# Fitting a nanobody to a transposase surface

The binder in this tutorial covers a mostly helical surface of a transposase from Actinomycetaceae, where charged, polar and hydrophobic side chains lie close together, bordered by stretches of loop. The target sequence may represent just one domain of the protein.

Target sequence: MSEKKPRKSYTPEFRRDAASIVIDQGVRIVSVAHELGVGEALLGRWVKHERERRQAEETGTPTTAFTC

Starting nanobody: QVQLQESGGGLVMTGGSLRLSCAVSGRTILVSIIAWFRQAPGKEREFVSGMRLSTGKTYSADSVKDRFTISRDKTKNTVYLQMNSLKPEDTAVYYCAARDIRIQSSSLGESQFSYWGQGTQVTVSS

Backbone model:
Amino acid sequence: MSEKKPRKSYTPEFRRDAASIVIDQGVRIVSVAHELGVGEALLGRWVKHERERRQAEETGTPTTAFTC
Amino acid sequence: QVQLQESGGGLVMTGGSLRLSCAVSGRTILVSIIAWFRQAPGKEREFVSGMRLSTGKTYSADSVKDRFTISRDKTKNTVYLQMNSLKPEDTAVYYCAARDIRIQSSSLGESQFSYWGQGTQVTVSS
Repeated sequence: MSEKKPRKSYTPEFRRDAASIVIDQGVRIVSVAHELGVGEALLGRWVKHERERRQAEETGTPTTAFTC
Repeated sequence: QVQLQESGGGLVMTGGSLRLSCAVSGRTILVSIIAWFRQAPGKEREFVSGMRLSTGKTYSADSVKDRFTISRDKTKNTVYLQMNSLKPEDTAVYYCAARDIRIQSSSLGESQFSYWGQGTQVTVSS
């Protein structure tokens, strides 16, 4: 029987909050991950998702050539 | 760990306006929501208006939603409460409060806020 319990579940609000600290306050991913007890890779994915979501919300404004 | 400092309170005539400021410092990475509460003499402390910092979503009590506007200056870690069309019933001590990011509740009750300022008095005279 291959069973692994999920370690943690995070609400959508928490994920956005955590990613937004990195994006808006410029705090390094490693520091936010350490403070919140979240894996760096997982937080990195949340940050990427949040950046993409914000870009989509800017629909109707000309997109610049590059987005980080 | 999070410090909140209110300013901008004072005495104003009915129909007047005030702008409250809440400066947030310390471990600001711990803050998900900044909110204003108020407490009039002999009454329970009540939610007034709040903002989730990640989304900019705002929340306001029905009694003030057409008169009070919450906003923020992202560069200064400061949240503002613009209070227009003030009435004597708005007289209270106004508190800035912050929710710890690790609290994942749908409630905006005062028990869901971890850090509190000292309060600033707003008095609206006839």

All structures and binding effects described here are computed, not measured. Residues are numbered sequentially along each chain, without an antibody numbering scheme, and the nanobody's three binding loops are called CDR1, CDR2 and CDR3. Each candidate is made from and compared with the reference, the best design up to that point.

## 1. p.Gln104Leu

What happens when leucine replaces glutamine at this CDR3 position?

Prediction: The substitution is computed to be unfavorable. Binder Gln104 hydrogen-bonds to target Thr11, including its backbone, and rests against Thr11 and Phe14. Leucine is similar in size, but its side chain cannot form hydrogen bonds. That may explain the result, although the candidate cannot be placed reliably on the target. The starting design remains the reference.

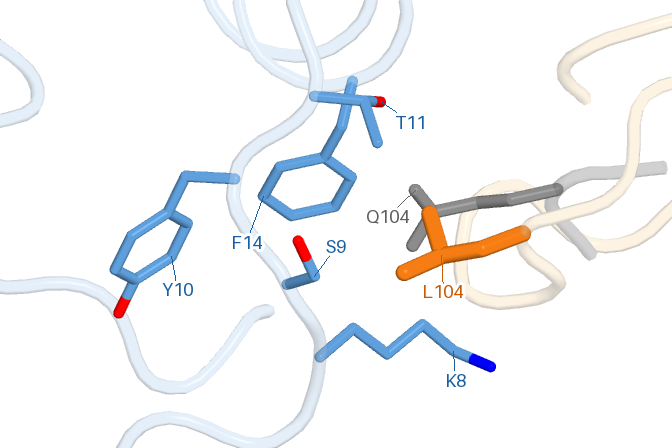
The p.Gln104Leu site with target Tyr10, Thr11 and Phe14, showing the old side chain in gray, the new one in orange and target residues in blue. Only one of the repeated predictions is pictured each time, with dashes for its possible hydrogen bonds; the text follows the consensus of the predictions, so the two can differ.

## 2. p.Ser54Tyr/p.Ile101Val/p.Ser106Pro

How does a tyrosine in CDR2 fare alongside a valine and a proline in CDR3?

Prediction: Together they are predicted to improve binding greatly. Binder Ser54 contacts only target Asp17, with which it forms a hydrogen bond. Tyr54 gives up that bond but lies across target Asp17, Ser20, Ile21 and Gln25. Binder Val101 keeps the contact with Asp17 while losing those of isoleucine with Phe14, Ile21 and Leu36, and position 106 has no lasting contact before or after. In CDR1, Ile29 now meets target Gln25, and Thr28 loses its hydrogen bond to that residue.

The ring's broad coverage of the helix is a plausible source of the gain, but this candidate cannot separate the substitutions. All three enter the new reference.

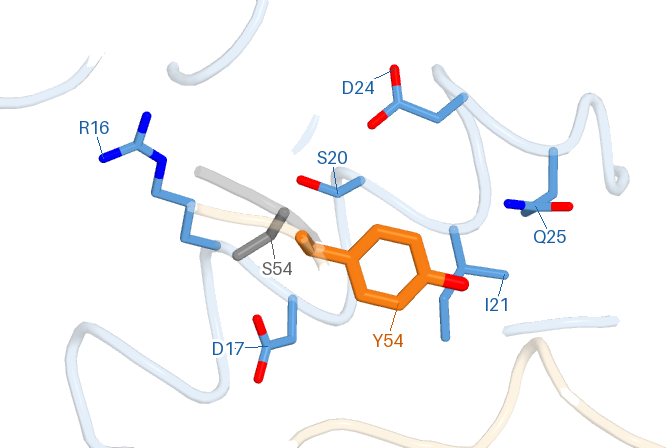
The p.Ser54Tyr site with target Asp17, Ser20, Ile21 and Gln25.

## 3. p.Leu30Ala

What follows from shortening this CDR1 side chain to a methyl group?

Prediction: Alanine is computed to be strongly unfavorable and is not kept. Binder Leu30 leans on target Glu35, whose side-chain carbons offer a packing surface despite its charged tip. Alanine is probably too short to reach it, and no dependable bound arrangement emerges.

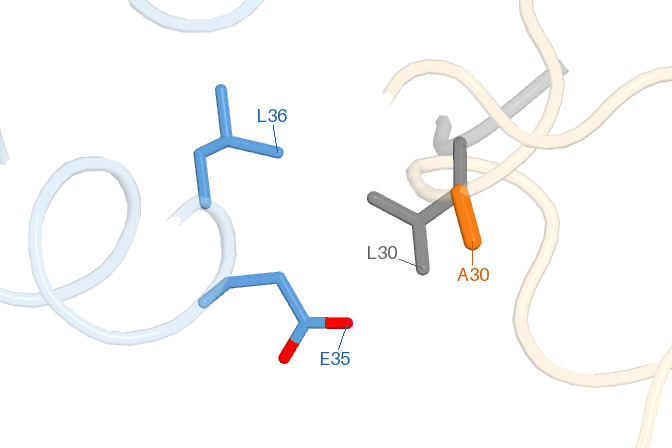
The p.Leu30Ala site with target Glu35 and Leu36.

## 4. p.Ser32Asn

How does a somewhat longer polar residue do at this point in CDR1?

Prediction: It is predicted to impair binding severely, so serine stays. Binder Ser32 only grazes target Asp17, whereas Asn32 hydrogen-bonds to it, and binder Val101 gains contact with target Phe14. These contacts do not explain the loss, a reminder that an added hydrogen bond need not make a better design.

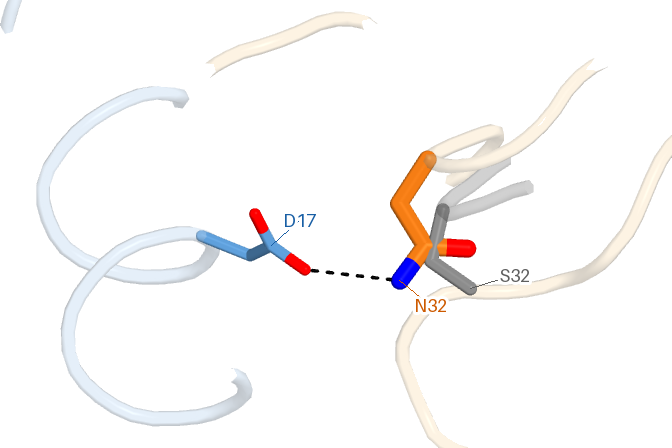
The p.Ser32Asn site with target Asp17.

## 5. p.Arg27Ile/p.Ser32Asn/p.Thr55Tyr

What if that asparagine comes with an isoleucine in CDR1 and a tyrosine in CDR2?

Prediction: The combination is computed to be highly unfavorable and is dropped. In the reference, binder Arg27 forms a salt bridge with target Glu35, and binder Thr55 sits against target Arg16. Isoleucine cannot preserve the charge pair, but the candidate's placement is uncertain, and Asn32 alone could account for the decline.

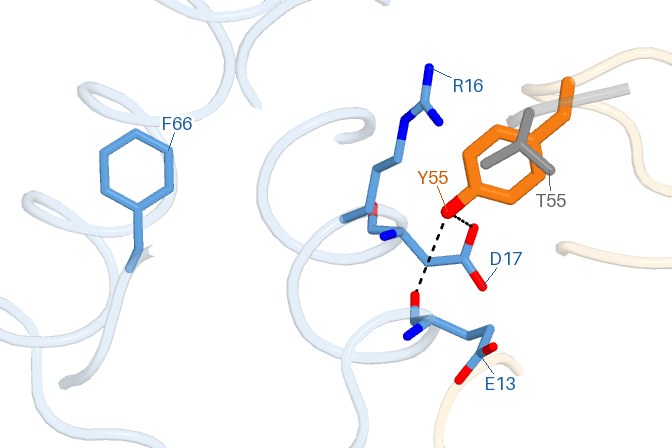
The p.Thr55Tyr site with target Glu13, Arg16 and Asp17.

## 6. p.Ile103Arg/p.Ser114Asp

What comes of adding one positive and one negative charge to CDR3?

Prediction: The pair is predicted to improve binding. Neither binder position touches the target consistently, before or after, so direct contacts offer no explanation. An effect on loop shape or longer-range electrostatics is possible. Both substitutions are carried forward.

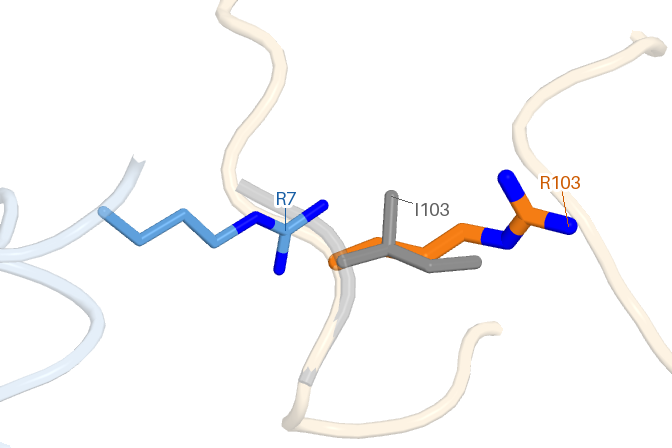
The p.Ile103Arg site with target Arg7.

## 7. p.Tyr54Arg/p.Arg102Tyr

What happens when a CDR2 tyrosine and a CDR3 arginine trade places?

Prediction: The exchange is computed to be very unfavorable, and the reference stands. Binder Tyr54 covers the target helix from Asp17 to Gln25, while binder Arg102 makes a salt bridge with target Glu35 and touches Leu36. The swapped version has no trustworthy docking geometry. Since overall composition is unchanged, the location of the ring, the charge or both seems to matter.

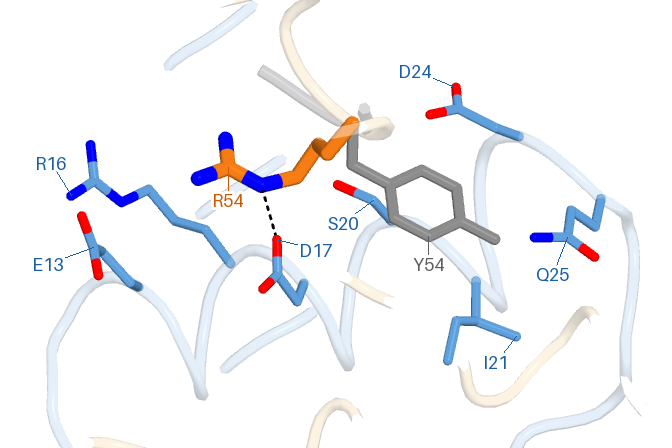
The p.Tyr54Arg site with target Asp17, Ser20, Ile21 and Gln25.

## 8. p.Tyr54Ser/p.Val101Ile

How does the design respond when these CDR2 and CDR3 positions regain their starting residues?

Prediction: The reversal is predicted to impair binding greatly and is not adopted. Binder Ser54 recovers its hydrogen bond to target Asp17, and binder Ile101 again reaches Phe14 and Leu36. However, the tyrosine's wide footprint disappears, binder Ile29 shifts from target Gln25 to Ile21, and binder Arg102 loses its salt bridge with Glu35. Pro106 is still present, which suggests that Tyr54, Val101 or both contribute to the gain in candidate 2.

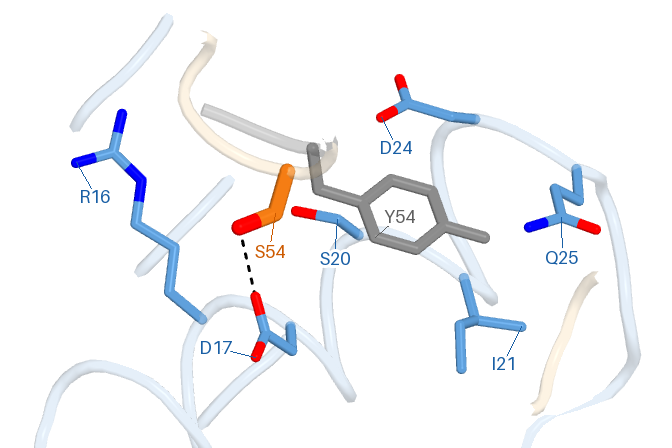
The p.Tyr54Ser site with target Asp17, Ser20, Ile21 and Gln25.

## 9. p.Arg103Ser

What does a small, neutral residue do at this CDR3 position?

Prediction: Serine is computed to be markedly unfavorable, so arginine remains. Neither side chain holds a stable contact with the target, leaving the cause unclear. The comparison does isolate a preference for Arg103 over serine, though it does not tell us what binder Asp114 contributes.

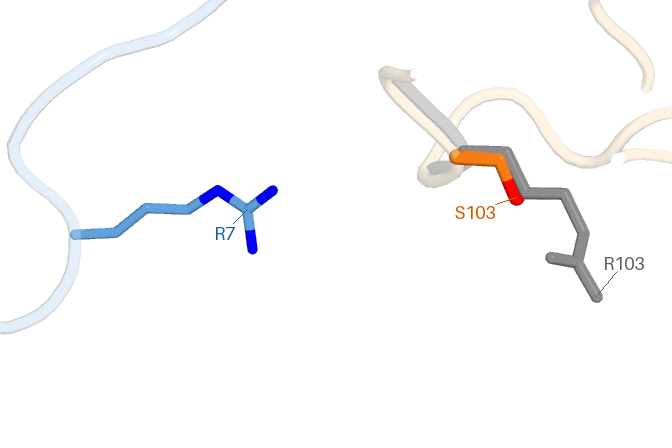
The p.Arg103Ser site with target Arg7.

## 10. p.Arg102Gly

And if the neighboring CDR3 arginine becomes glycine?

Prediction: This is predicted to impair binding sharply, and the reference is retained. The salt bridge from binder Arg102 to target Glu35 vanishes along with its packing against Leu36, and Gly102 merely brushes target Phe14. Arginine appears to do two jobs, pairing its charged tip while its long stem supplies nonpolar contact. Glycine does neither and may also loosen the loop.

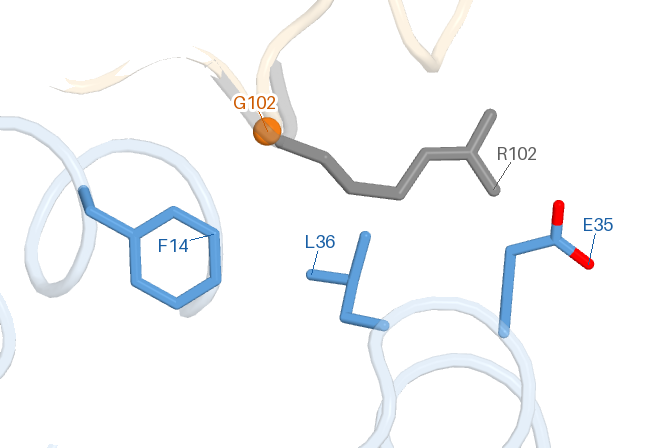
The p.Arg102Gly site with target Phe14, Glu35 and Leu36.

## 11. p.Thr55Leu/p.Arg102Ser

How does serine fare at the same position, paired with leucine in CDR2?

Prediction: The two are computed to be strongly unfavorable, and neither is kept. Binder Leu55 rests on target Arg16 as threonine does, but Ser102 only skims target Phe14, and binder Tyr54 loses contact with Asp17. The resemblance to candidate 10 points toward the missing arginine, without clearing the leucine.

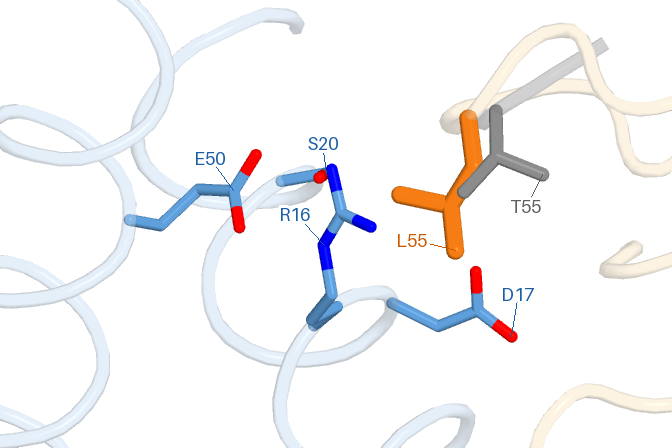
The p.Thr55Leu site with target Arg16, Asp17 and Ser20.

## 12. p.Tyr54Trp/p.Arg103Asp

What results from a larger ring in CDR2 and a reversed charge in CDR3?

Prediction: These substitutions are predicted to impair binding severely and are set aside. The modelled complex is too uncertain to show whether tryptophan can cover target Asp17, Ser20, Ile21 and Gln25 as Tyr54 does. Because replacing binder Arg103 is already costly in candidate 9, the larger ring cannot be singled out.

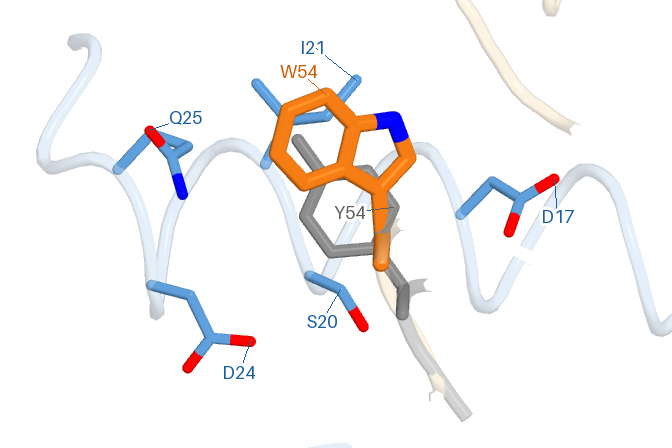
The p.Tyr54Trp site with target Asp17, Ser20, Ile21 and Gln25.

## 13. p.Ile29Val/p.Thr55Arg/p.Arg102Ala

What if all three loops change at once?

Prediction: The set is computed to be highly unfavorable, leaving the reference unchanged. It alters the binder residues that meet target Gln25, Arg16 and Glu35, respectively, and yields no convincing complex. Alanine removes the Arg102 salt bridge, and Arg55 could repel target Arg16, but the individual effects are unresolved.

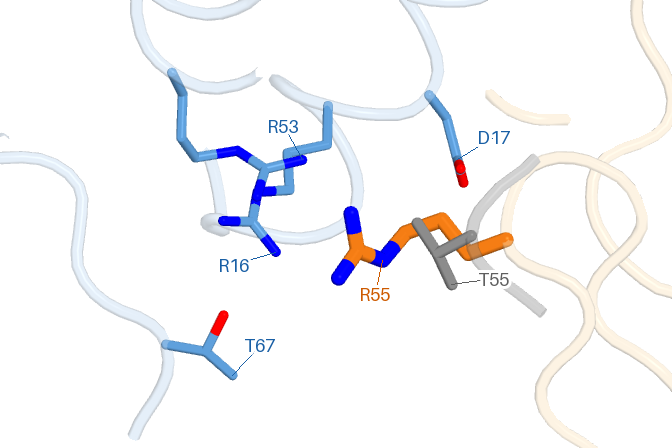
The p.Thr55Arg site with target Arg16 and Asp17.

## 14. p.Arg52Tyr

How does tyrosine compare with arginine at this CDR2 position?

Prediction: Tyrosine is predicted to impair binding greatly, so Arg52 stays. That binder arginine lies against target Glu13 and forms a salt bridge with Asp17, acidic residues about one helical turn apart. A neutral ring probably suits this patch poorly, although the candidate has no reliable placement to inspect.

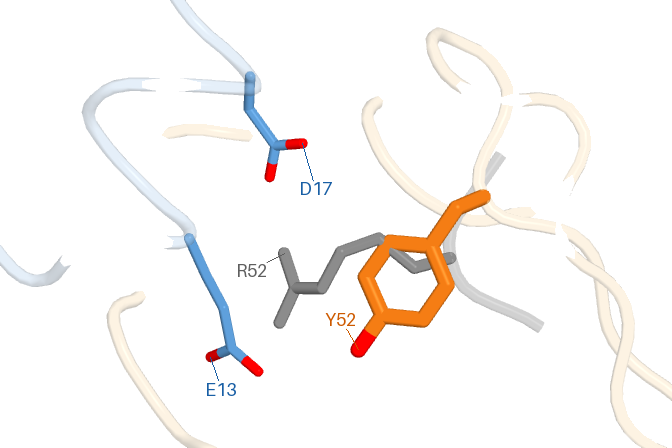
The p.Arg52Tyr site with target Glu13 and Asp17.

## 15. p.Val101Trp

What is the effect of a much larger side chain here in CDR3?

Prediction: Tryptophan is computed to be very unfavorable and is not carried forward. Binder Val101 sits against target Asp17, on the helix also engaged by CDR2. A bulky double ring may crowd that region, but without a credible bound structure, a clash remains a guess.

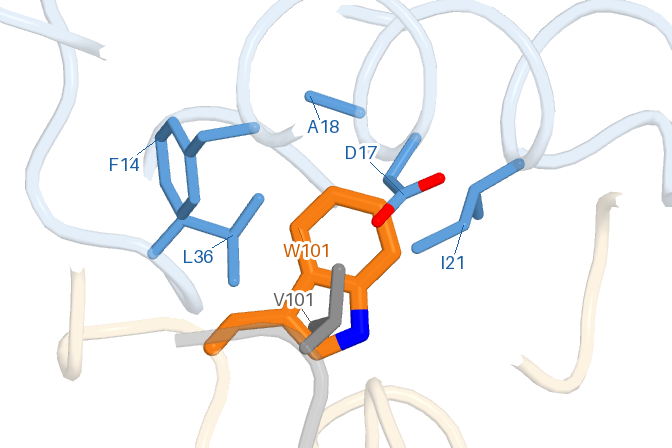
The p.Val101Trp site with target Phe14, Asp17, Ile21 and Leu36.

## 16. p.Tyr54Arg/p.Val101Thr/p.Gln104Ser

How does arginine in CDR2 combine with two small hydroxyl-bearing residues in CDR3?

Prediction: The trio is predicted to impair binding sharply and is discarded. It removes the ring that covers the target helix, adds polarity where binder Val101 meets target Asp17, and shortens the glutamine that reaches target Thr11. Any of these could contribute, and how this candidate would sit on the target is unclear.

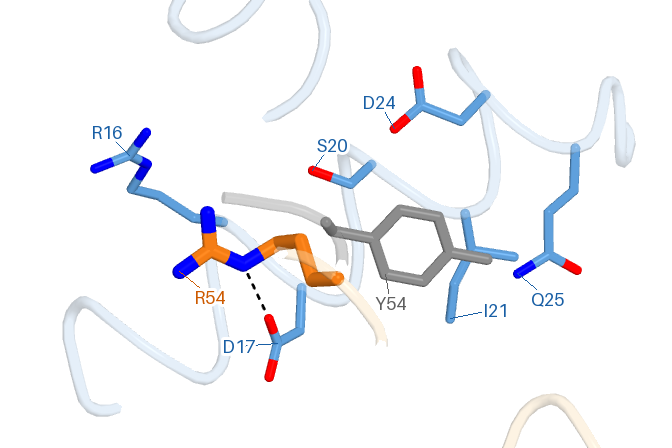
The p.Tyr54Arg site with target Arg16, Asp17, Ser20, Ile21 and Gln25.

## 17. p.Ile29Leu

What happens when this CDR1 isoleucine becomes leucine?

Prediction: Binding is predicted to be essentially unchanged. Both binder side chains rest against target Gln25, suggesting that this contact tolerates either branching pattern in a hydrophobic residue of this size. The reference keeps Ile29.

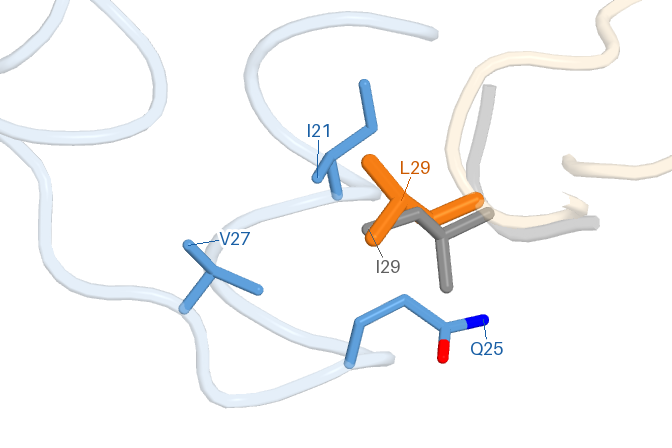
The p.Ile29Leu site with target Ile21, Gln25 and Val27.

## 18. p.Leu30Tyr

How does an aromatic residue fare one position further along CDR1?

Prediction: Tyrosine is computed to be favorable. Binder Tyr30 keeps leucine's contact with target Glu35 and extends to Ile21 and Leu36, while binder Tyr54 gains a hydrogen bond to target Gln25. Taken with the alanine result, this suggests that position 30 benefits from enough nonpolar surface to span these target residues. Tyr30 joins the reference.

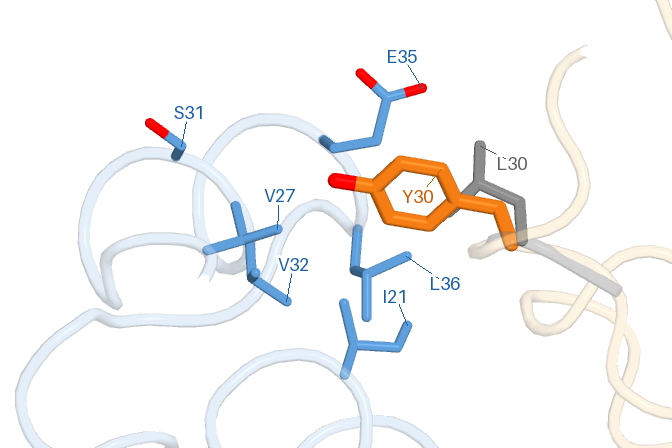
The p.Leu30Tyr site with target Ile21, Glu35 and Leu36.

## 19. p.Tyr30Arg/p.Arg102His

What follows from placing arginine at that CDR1 position and histidine in CDR3?

Prediction: The pair is predicted to impair binding severely and is not kept. In the reference, binder Arg102 engages target Glu35 through a salt bridge and a hydrogen bond to its backbone, and packs against both Glu35 and Leu36. Histidine is shorter and mostly neutral, while Arg30 would put a charge where tyrosine meets hydrophobic Ile21 and Leu36. Either could be responsible, and no well-defined complex is available to distinguish them.

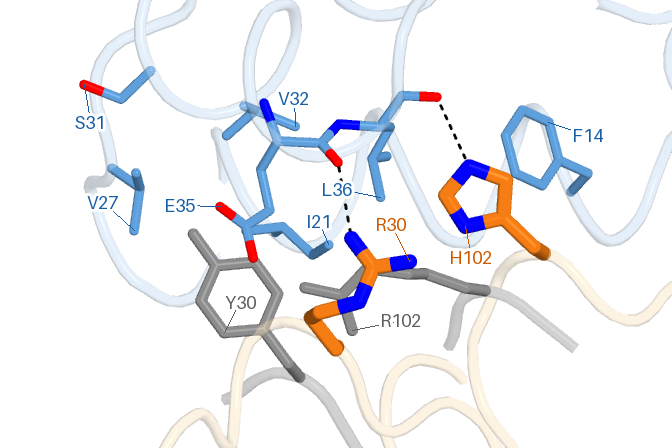
The p.Tyr30Arg/p.Arg102His sites with target Phe14, Ile21, Glu35 and Leu36.

## The resulting design

The best design overall is candidate 18, which carries p.Leu30Tyr/p.Ser54Tyr/p.Ile101Val/p.Ile103Arg/p.Ser106Pro/p.Ser114Asp. Together these substitutions are predicted to improve binding greatly over the starting nanobody, and the interface is modelled with confidence.

Final sequence: QVQLQESGGGLVMTGGSLRLSCAVSGRTIYVSIIAWFRQAPGKEREFVSGMRLYTGKTYSADSVKDRFTISRDKTKNTVYLQMNSLKPEDTAVYYCAARDVRRQSPSLGESQFDYWGQGTQVTVSS

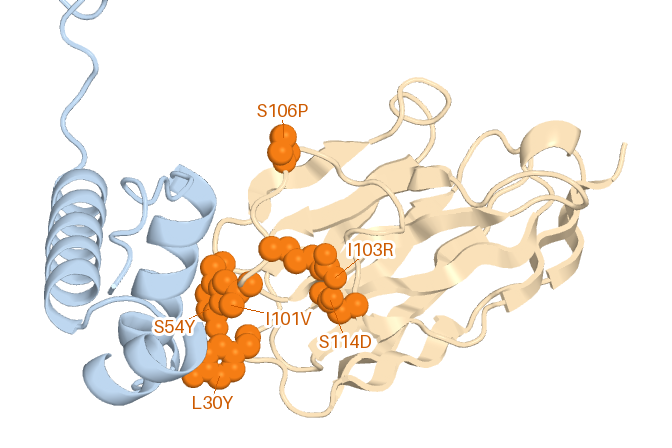
The whole final complex, with the target in pale blue, the binder in pale orange and side chains that differ from the start as orange spheres.

## What this target wants from a binder

The predictions favor long, positively charged side chains opposite the target's acidic residues: binder Arg52 at Glu13 and Asp17, and binder Arg102 at Glu35. Binder Arg27 also pairs with Glu35, although it is never changed alone. They likewise favor broad aromatic packing, with binder Tyr30 over target Ile21, Glu35 and Leu36, and binder Tyr54 along the helix from Asp17 to Gln25. The support for Tyr54 is shared with a compact valine at binder position 101.

Around these contacts, the favored binder keeps Gln104 to hydrogen-bond with the backbone of target Thr11 and accepts isoleucine or leucine at position 29. It retains Thr55 against target Arg16, though alternatives there appear only in combinations, and it prefers Arg103 for reasons the contacts do not reveal.

The predictions argue against replacing the binder's arginines at 52, 102 or 103, shrinking position 30 to alanine, or placing tryptophan at 101 or leucine at 104. They also disfavor asparagine at 32, despite the hydrogen bond it adds.